A site built from helices offers a binder ridges of side chains to fit against. On the gammaproteobacterial protein annotated as dimethylmenaquinone methyltransferase, these ridges mix nonpolar groups with acids, bases and amides, so a binder must cover hydrophobic surface without stranding the polar groups beside it.

Target sequence: MAAISLKDIERQLEDRRAQLMHRIEQVKKDVTSEHSTDWSEQAQERQNDEVVQAIGNESRQELQQINRALERIAEGEYTTCSQCGGEINIERLKAVPYTSLCIDCAS

The starting binder is a 116-residue nanobody (VHH): EVQLVESGGGLVQPGRSLTLSCAASGFSVISYEMGWYRQAPGKQRELVAAIVSRTIDYADSVKGRFTISRDNAKNSIYLQMNSLRPEDTALYYCAALDYVYLEVYWGQGTQVTVSS

Predicted structure:
């Protein structure tokens, strides 16, 4: 039962990751030339600044959370509270897929 | 630690084919924008092909001749280069762009020389 629910959560996270990466890729293309990621004479740092400003922190933070959650699933740690080592209830993970804390440690 | 290791370069005759490989470690290739870049002597480095999730992009000069692919199980990307021309001669780099921190990682490069 828990293994089936975990697979559903994993697929949901993978789908959301693909969606976010697609959005970020489109913003990057809008800010930079299609044919050059180095963009002629421009420094790499300057191109990164324009992309960072266009994307914003929210999307990058969510992507980081998704990547972390998927790593925890692959390592077999997704249902283990990172603070106390106790089990995180699967229903809690369905509601808050990015959490690494059980309800007791999260308060 | 992020590492990218290219292989498969060499000397080939015009019109022939070559396959480049890039093995990645320290991250999953599906989580990054992966791409192939090249730099010919005296020229700026240019994008050849990139793959992000399910989206693929090619430089106009290689469309229809080159194919980028990704093997998630081997954590690798590939560049199949067909109908090679002398102007494809360059040092080819594998690159990974981390969308979370917006950092770019580069391999050491593999030389492709197309000559009679």

All structures and binding outcomes here are computed, and none is measured experimentally. Numbering is sequential along each chain and follows no antibody scheme. Mutations are always in the binder, and each variant is compared with the parent sequence, the best design up to that point.

In the starting model, binder Tyr99, in the CDR3 loop, lies against target Met21, Ile24, Glu25 and Lys28. The backbones of binder Val100 and Leu102 hydrogen-bond to target Arg60 and Asn48, respectively, while binder Glu33 and Asp57 pair with target Lys28 and Lys29.

## Variant 1

Ser53→Arg/Tyr99→Leu is expected to weaken the complex greatly. In the parent sequence, Ser53 only grazes target Ala18, whereas Tyr99 covers the patch around target Met21. The variant cannot be placed reliably, so its contacts are unknown. Leucine may cover less of that patch than a flat ring, but the added arginine could also be responsible.

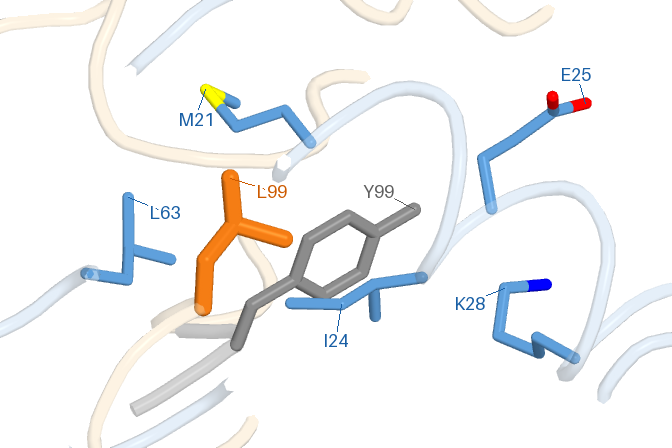
Tyr99→Leu overlaid on the parent pose near target Met21, Ile24, Glu25 and Lys28, with the old side chain gray, the new one orange and target residues blue. Throughout, dashed lines are the polar contacts of just the one model drawn; the discussion ignores those that don't recur across predictions.

## Variant 2

For Tyr99→Trp/Tyr101→Gly, predicted binding is much lower. No dependable pose emerges. Glycine removes the side chain of Tyr101, which hydrogen-bonds to target Gln64, and may loosen CDR3, while tryptophan may not fit where Tyr99 sits.

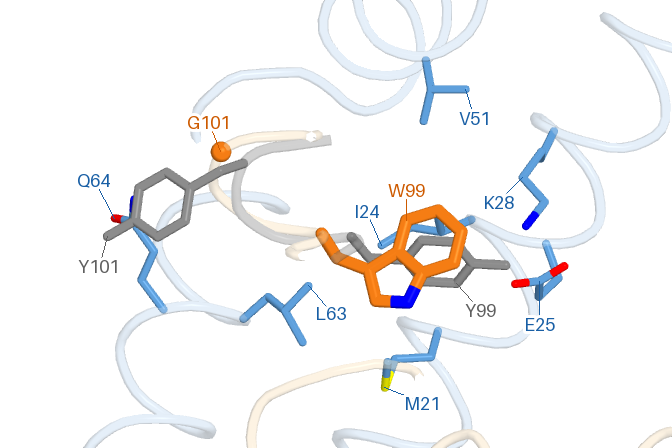
Tyr99→Trp/Tyr101→Gly with target Met21, Ile24, Lys28 and Gln64.

## Variant 3

Modelled binding with Tyr99→His/Val104→Ile worsens. Binder Val104 has no persistent target contact, which points tentatively to the smaller, more polar ring at position 99, although the variant's placement is uncertain.

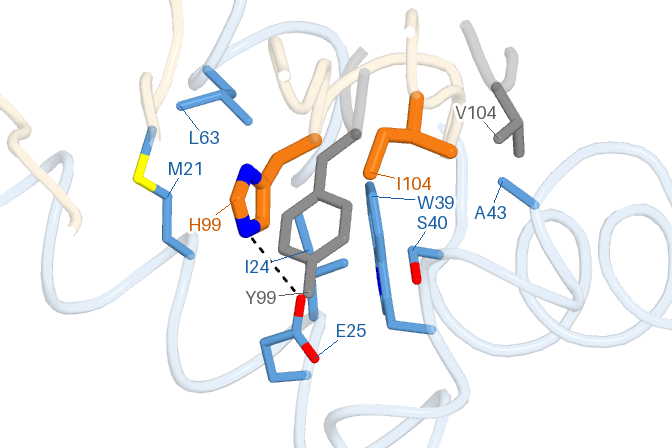
Tyr99→His/Val104→Ile with target Met21, Ile24, Glu25 and Trp39.

## Variant 4

The computed outcome for Val52→Trp/Asp57→Thr, relative to the parent sequence, is a large loss. In CDR2, Val52 rests against target Met21 and Glu25, and Asp57 forms a salt bridge with target Lys29. Crowding by the indole and removal of the charge are both plausible causes, with no reliable pose to distinguish them.

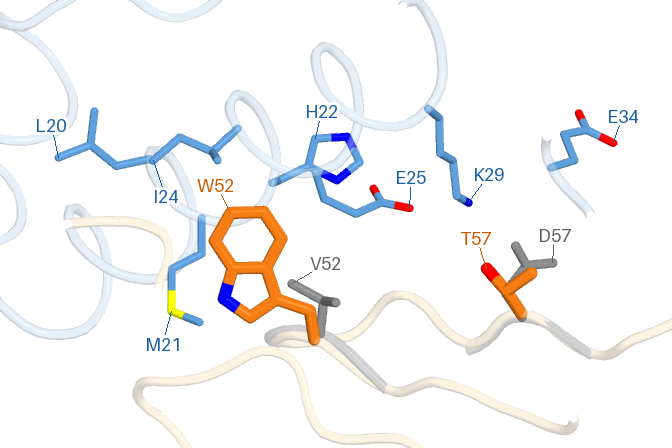
Val52→Trp/Asp57→Thr overlaid on the parent pose near target Met21, Glu25 and Lys29.

## Variant 5

The prediction is that Glu33→Tyr/Val100→Gln weakens binding severely. The mutations remove the acid paired with target Lys28 and put a longer, polar side chain where valine meets target Leu63 and Gln64. Either could matter, and the new contacts are unresolved.

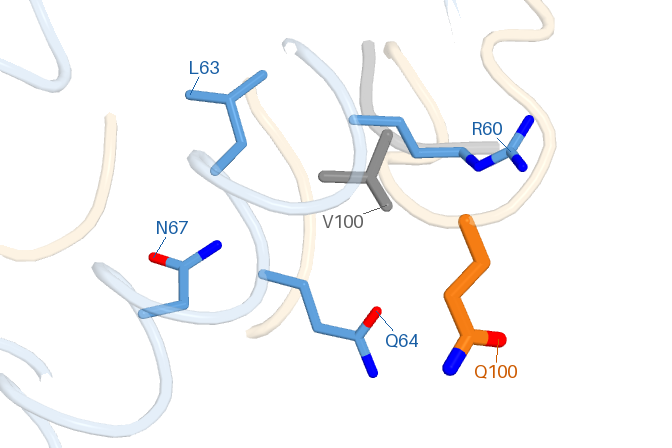
Val100→Gln with target Arg60, Leu63, Gln64 and Asn67.

## Variant 6

Ile30→Leu/Asp57→Tyr is expected to destabilize the complex substantially. Ile30, in CDR1, only brushes target Arg17 and Met21, so losing the salt bridge from binder Asp57 to target Lys29 seems the likelier cause. No trustworthy pose is available to support this.

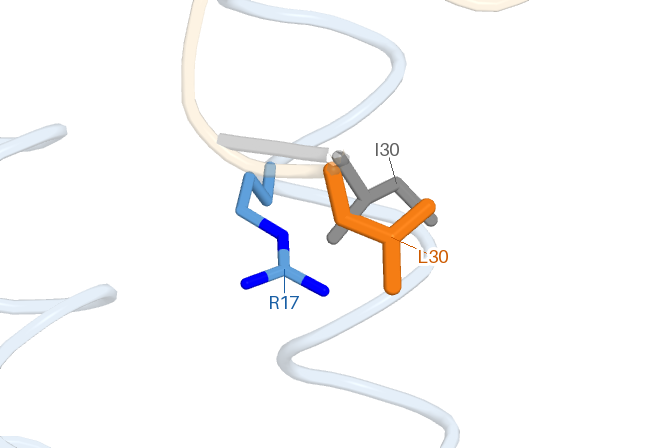
Ile30→Leu overlaid on the parent pose beside target Arg17.

## Variant 7

For Ile30→Val/Val52→Ile/Leu97→Tyr, computed binding is far lower. The mutations shorten a marginal contact residue and enlarge those lying against target Met21 and Lys28. The added bulk might disturb the parent's fit, but without a settled pose the contacts do not explain the result.

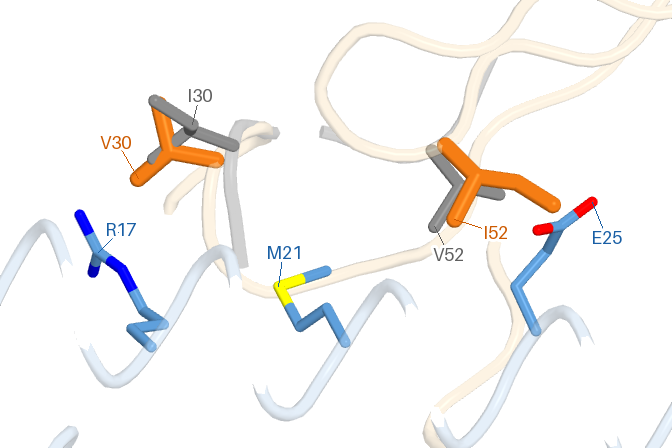
Ile30→Val/Val52→Ile overlaid on the parent pose near target Arg17, Met21 and Glu25.

## Variant 8

Predicted binding with Ser53→Leu/Tyr99→Leu worsens sharply, and the complex is poorly defined. Leu99 now accompanies a large loss with either a charged or a nonpolar residue at position 53. This suggests that the tyrosine's packing around target Met21 matters, although both variants also lose Ser53.

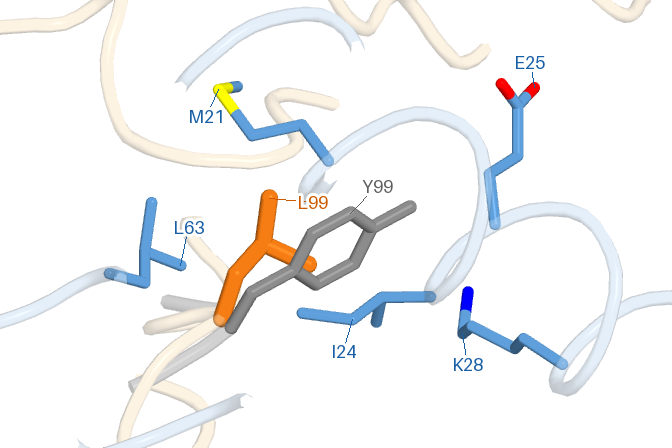
Tyr99→Leu with target Met21, Ile24, Glu25 and Lys28.

## Variant 9

Against the parent sequence, the modelled outcome for Glu33→Gln/Tyr99→Glu is a large loss. Glutamine cannot keep the salt bridge to target Lys28, and Glu99 would replace ring packing with a negative charge near target Glu25. Both explanations are inferences, since the variant has no clear placement.

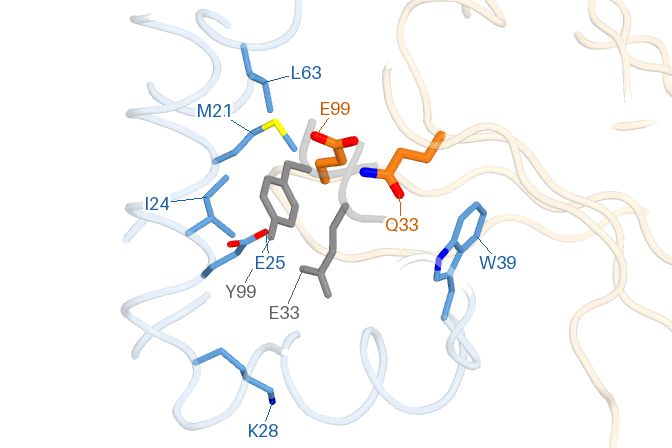
Glu33→Gln/Tyr99→Glu with target Met21, Ile24, Glu25 and Lys28.

## Variant 10

The expectation is that Asp57→Gln/Leu102→Pro/Val104→Ile weakens binding greatly. No credible pose results. The charge facing target Lys29 is gone, and proline, which lacks a backbone NH and restricts the loop, may disrupt the contacts of binder Leu102 with target Asn48, Val51 and Val52.

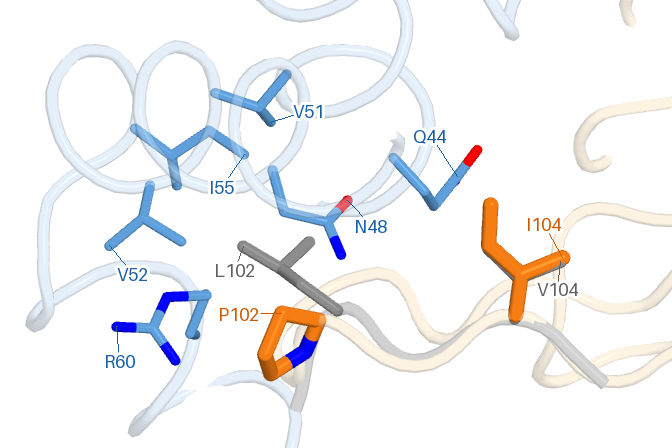
Leu102→Pro/Val104→Ile overlaid on the parent pose near target Asn48, Val51 and Val52.

## Variant 11

Val52→Ile/Tyr101→Asn is expected to strengthen the complex, and this variant replaces the starting design as the parent sequence. The binder shifts, with Ile52 lying against target Arg17 and Met21 where valine met Met21 and Glu25. Asn101 gives up the hydrogen bond to target Gln64, and binder Glu33 approaches the like-charged target Glu25.

Better packing in the shifted pose may outweigh these apparent costs. Neither mutation can be credited alone, particularly as Ile52 also occurs in variant 7.

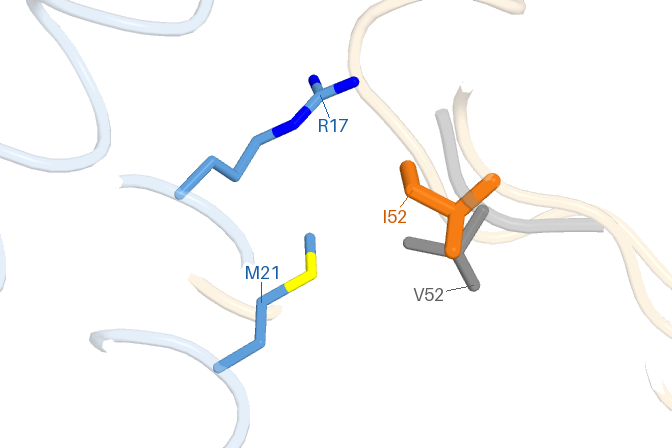
Val52→Ile beside target Arg17 and Met21, with the previous binder overlaid on the new pose.

## Variant 12

For Ile30→Val/Leu97→Arg, predicted binding is higher, and both mutations are carried forward. Val30 keeps the backbone hydrogen bond to target Arg17 and the contact with target Leu70 that isoleucine makes in the shifted pose. Leu97 has no lasting contact there, and arginine brings a positive charge near target Lys28, which should be unfavorable. However, binder Glu33 no longer lies close to target Glu25, and that relief may contribute to the gain.

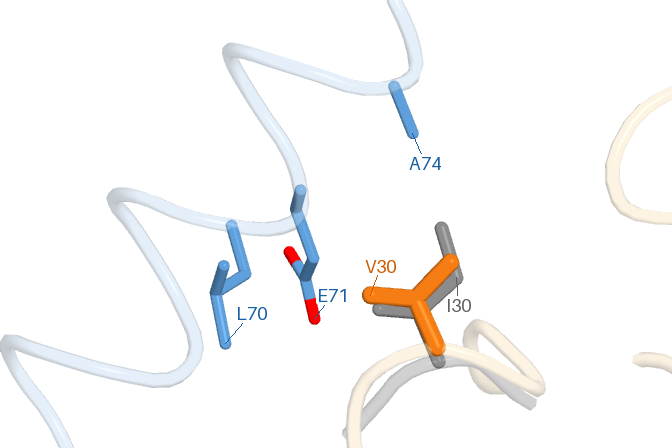
Ile30→Val with target Leu70, Glu71 and Ala74.

## Variant 13

Computed binding with Arg97→Tyr/Glu103→Arg worsens greatly, leaving no reliable pose. Tyrosine removes a like charge near target Lys28, and binder Glu103 has no regular target partner, so the parent's contacts do not explain the loss. The charge reversal may act indirectly on CDR3.

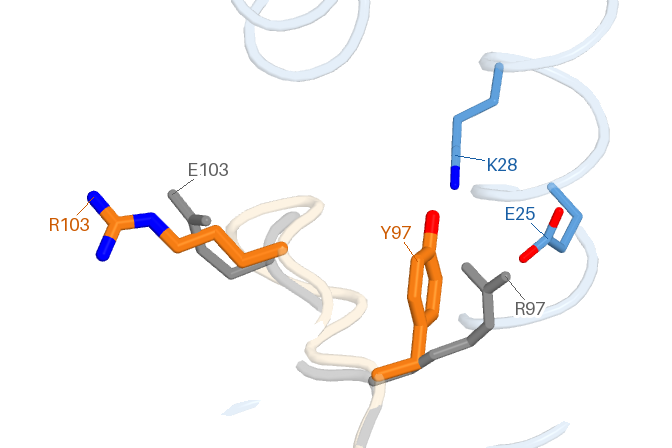
Arg97→Tyr/Glu103→Arg overlaid on the parent pose near target Glu25 and Lys28.

## Variant 14

The predicted outcome for Thr55→Ser/Arg97→Tyr/Glu103→Arg, compared with the parent sequence, is a large loss. Placement is again uncertain. Thr55 makes no sustained target contact, and removing its methyl group does not rescue the other two mutations.

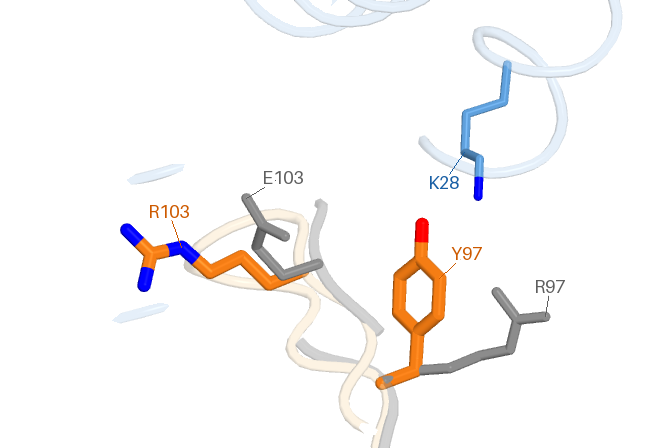
Arg97→Tyr/Glu103→Arg overlaid on the parent pose beside target Lys28.

## Variant 15

The calculation suggests that Ser31→His/Val100→Thr weakens binding severely. The binder adopts a different pose. Ser31 fits against target Asn67 and hydrogen-bonds to target Glu71, whereas histidine engages target Arg17 instead. Thr100 retains valine's contacts and adds a backbone hydrogen bond to target Gln64. The larger residue at position 31 is therefore the more likely cause, though it is not tested alone.

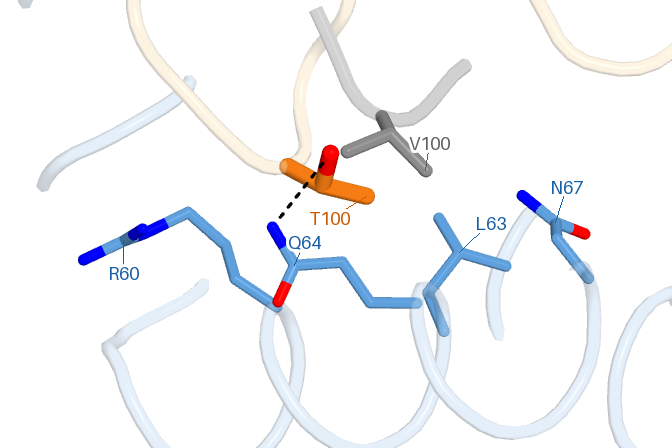
Val100→Thr with target Arg60, Leu63, Gln64 and Asn67.

## Variant 16

Glu33→Lys/Arg97→Tyr/Val104→Gln is expected to strengthen the complex, and all three mutations enter the parent sequence. Tyr97 hydrogen-bonds to target Lys28, replacing a repulsive pairing with a neutral partner for the amine. Positions 33 and 104 have no stable target contact before or after, although indirect contributions remain possible.

Tyr97 also appears in variants 7, 13 and 14, so it does not guarantee a gain. Its acceptance here casts suspicion on Glu103→Arg in the latter two.

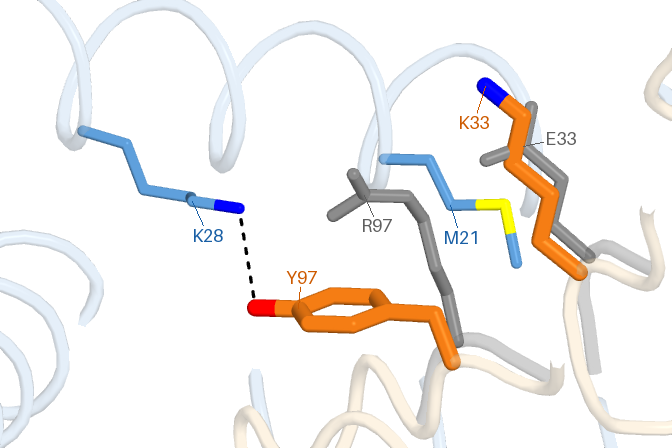
Glu33→Lys/Arg97→Tyr with target Met21 and Lys28.

## Variant 17

For Ile52→Thr/Arg54→Tyr/Leu102→Ile, modelled binding is lower. Arg54, despite lying near target Arg11, forms salt bridges with target Glu14 and Asp15, and tyrosine exchanges these for packing against target Ala18 and Met21. Thr52 loses target Arg17, while Ile102 keeps leucine's contacts and adds target Val52.

As the pose shifts, binder Ser28 and Val30 lose contacts with target Arg17, Leu70 and Glu71. New interactions, including a salt bridge from binder Lys33 to target Glu25, apparently do not compensate.

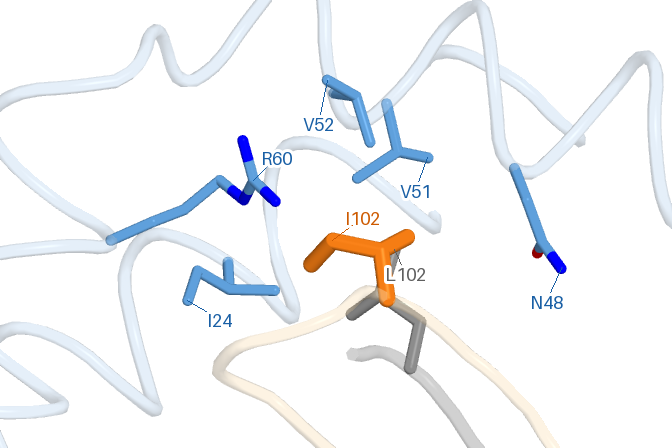
Leu102→Ile with target Asn48, Val51 and Val52.

## Variant 18

Predicted binding with Val30→Tyr/Ile52→Tyr/Tyr97→Glu worsens sharply. Tyr30 merely skims target Arg17, Tyr52 lies against target Met21 and Glu25, and the displaced binder loses the contacts of its Ser28 and Ser31 with target Glu71. Binder Glu97 and Lys33 gain salt bridges to target Lys28 and Glu25, respectively. The bulky rings plausibly push CDR1 away, at a cost that these ion pairs cannot repay.

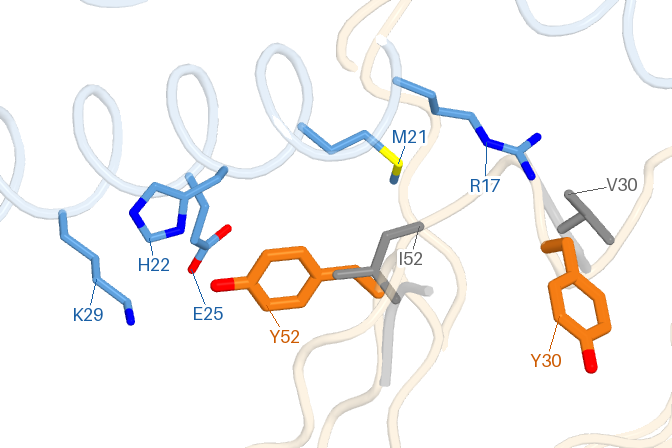
Val30→Tyr/Ile52→Tyr near target Arg17, Met21 and Glu25, with the previous binder overlaid on the new pose.

## Final design and site preferences

Variant 16 is the best design overall, with predicted binding far better than that of the starting nanobody and a confidently modelled interface. It carries Ile30→Val/Glu33→Lys/Val52→Ile/Leu97→Tyr/Tyr101→Asn/Val104→Gln. These include all three mutations of variant 7, which indicates how strongly their effect depends on the surrounding sequence.

Final sequence: EVQLVESGGGLVQPGRSLTLSCAASGFSVVSYKMGWYRQAPGKQRELVAAIISRTIDYADSVKGRFTISRDNAKNSIYLQMNSLRPEDTALYYCAAYDYVNLEQYWGQGTQVTVSS

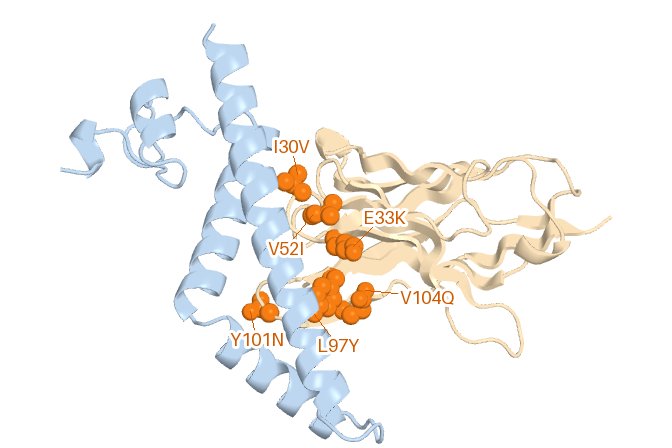
The final complex, with the target pale blue, the binder pale orange and side chains that differ from the start shown as orange spheres.

The predictions favor a binder that engages this site with all three loops. In CDR3, they favor tyrosine at position 99, whose ring covers target Met21 and Ile24 and which hydrogen-bonds to target Glu25. Aliphatic residues at 100 and 102 meet target Leu63 and Val51 while their backbones bond to target Arg60 and Asn48. In the final context, a neutral hydrogen-bonding tyrosine at 97 suits target Lys28.

In CDR1, the preference is for compact residues, with valine at 30 against target Leu70 and serine at 31 bonding to target Asn67 and Glu71. In CDR2, it is for isoleucine at 52 against target Arg17 and Met21, serine at 53 bonding to target Arg17, and arginine at 54 facing target Glu14 and Asp15.

The predictions disfavor replacing Tyr99, placing rings at 30, 31 or 52, introducing proline at 102 and reversing the charge at 103, although each is tested only alongside other mutations. They also favor preserving the fit of CDR1 against the target over gaining salt bridges in a pose that sacrifices it.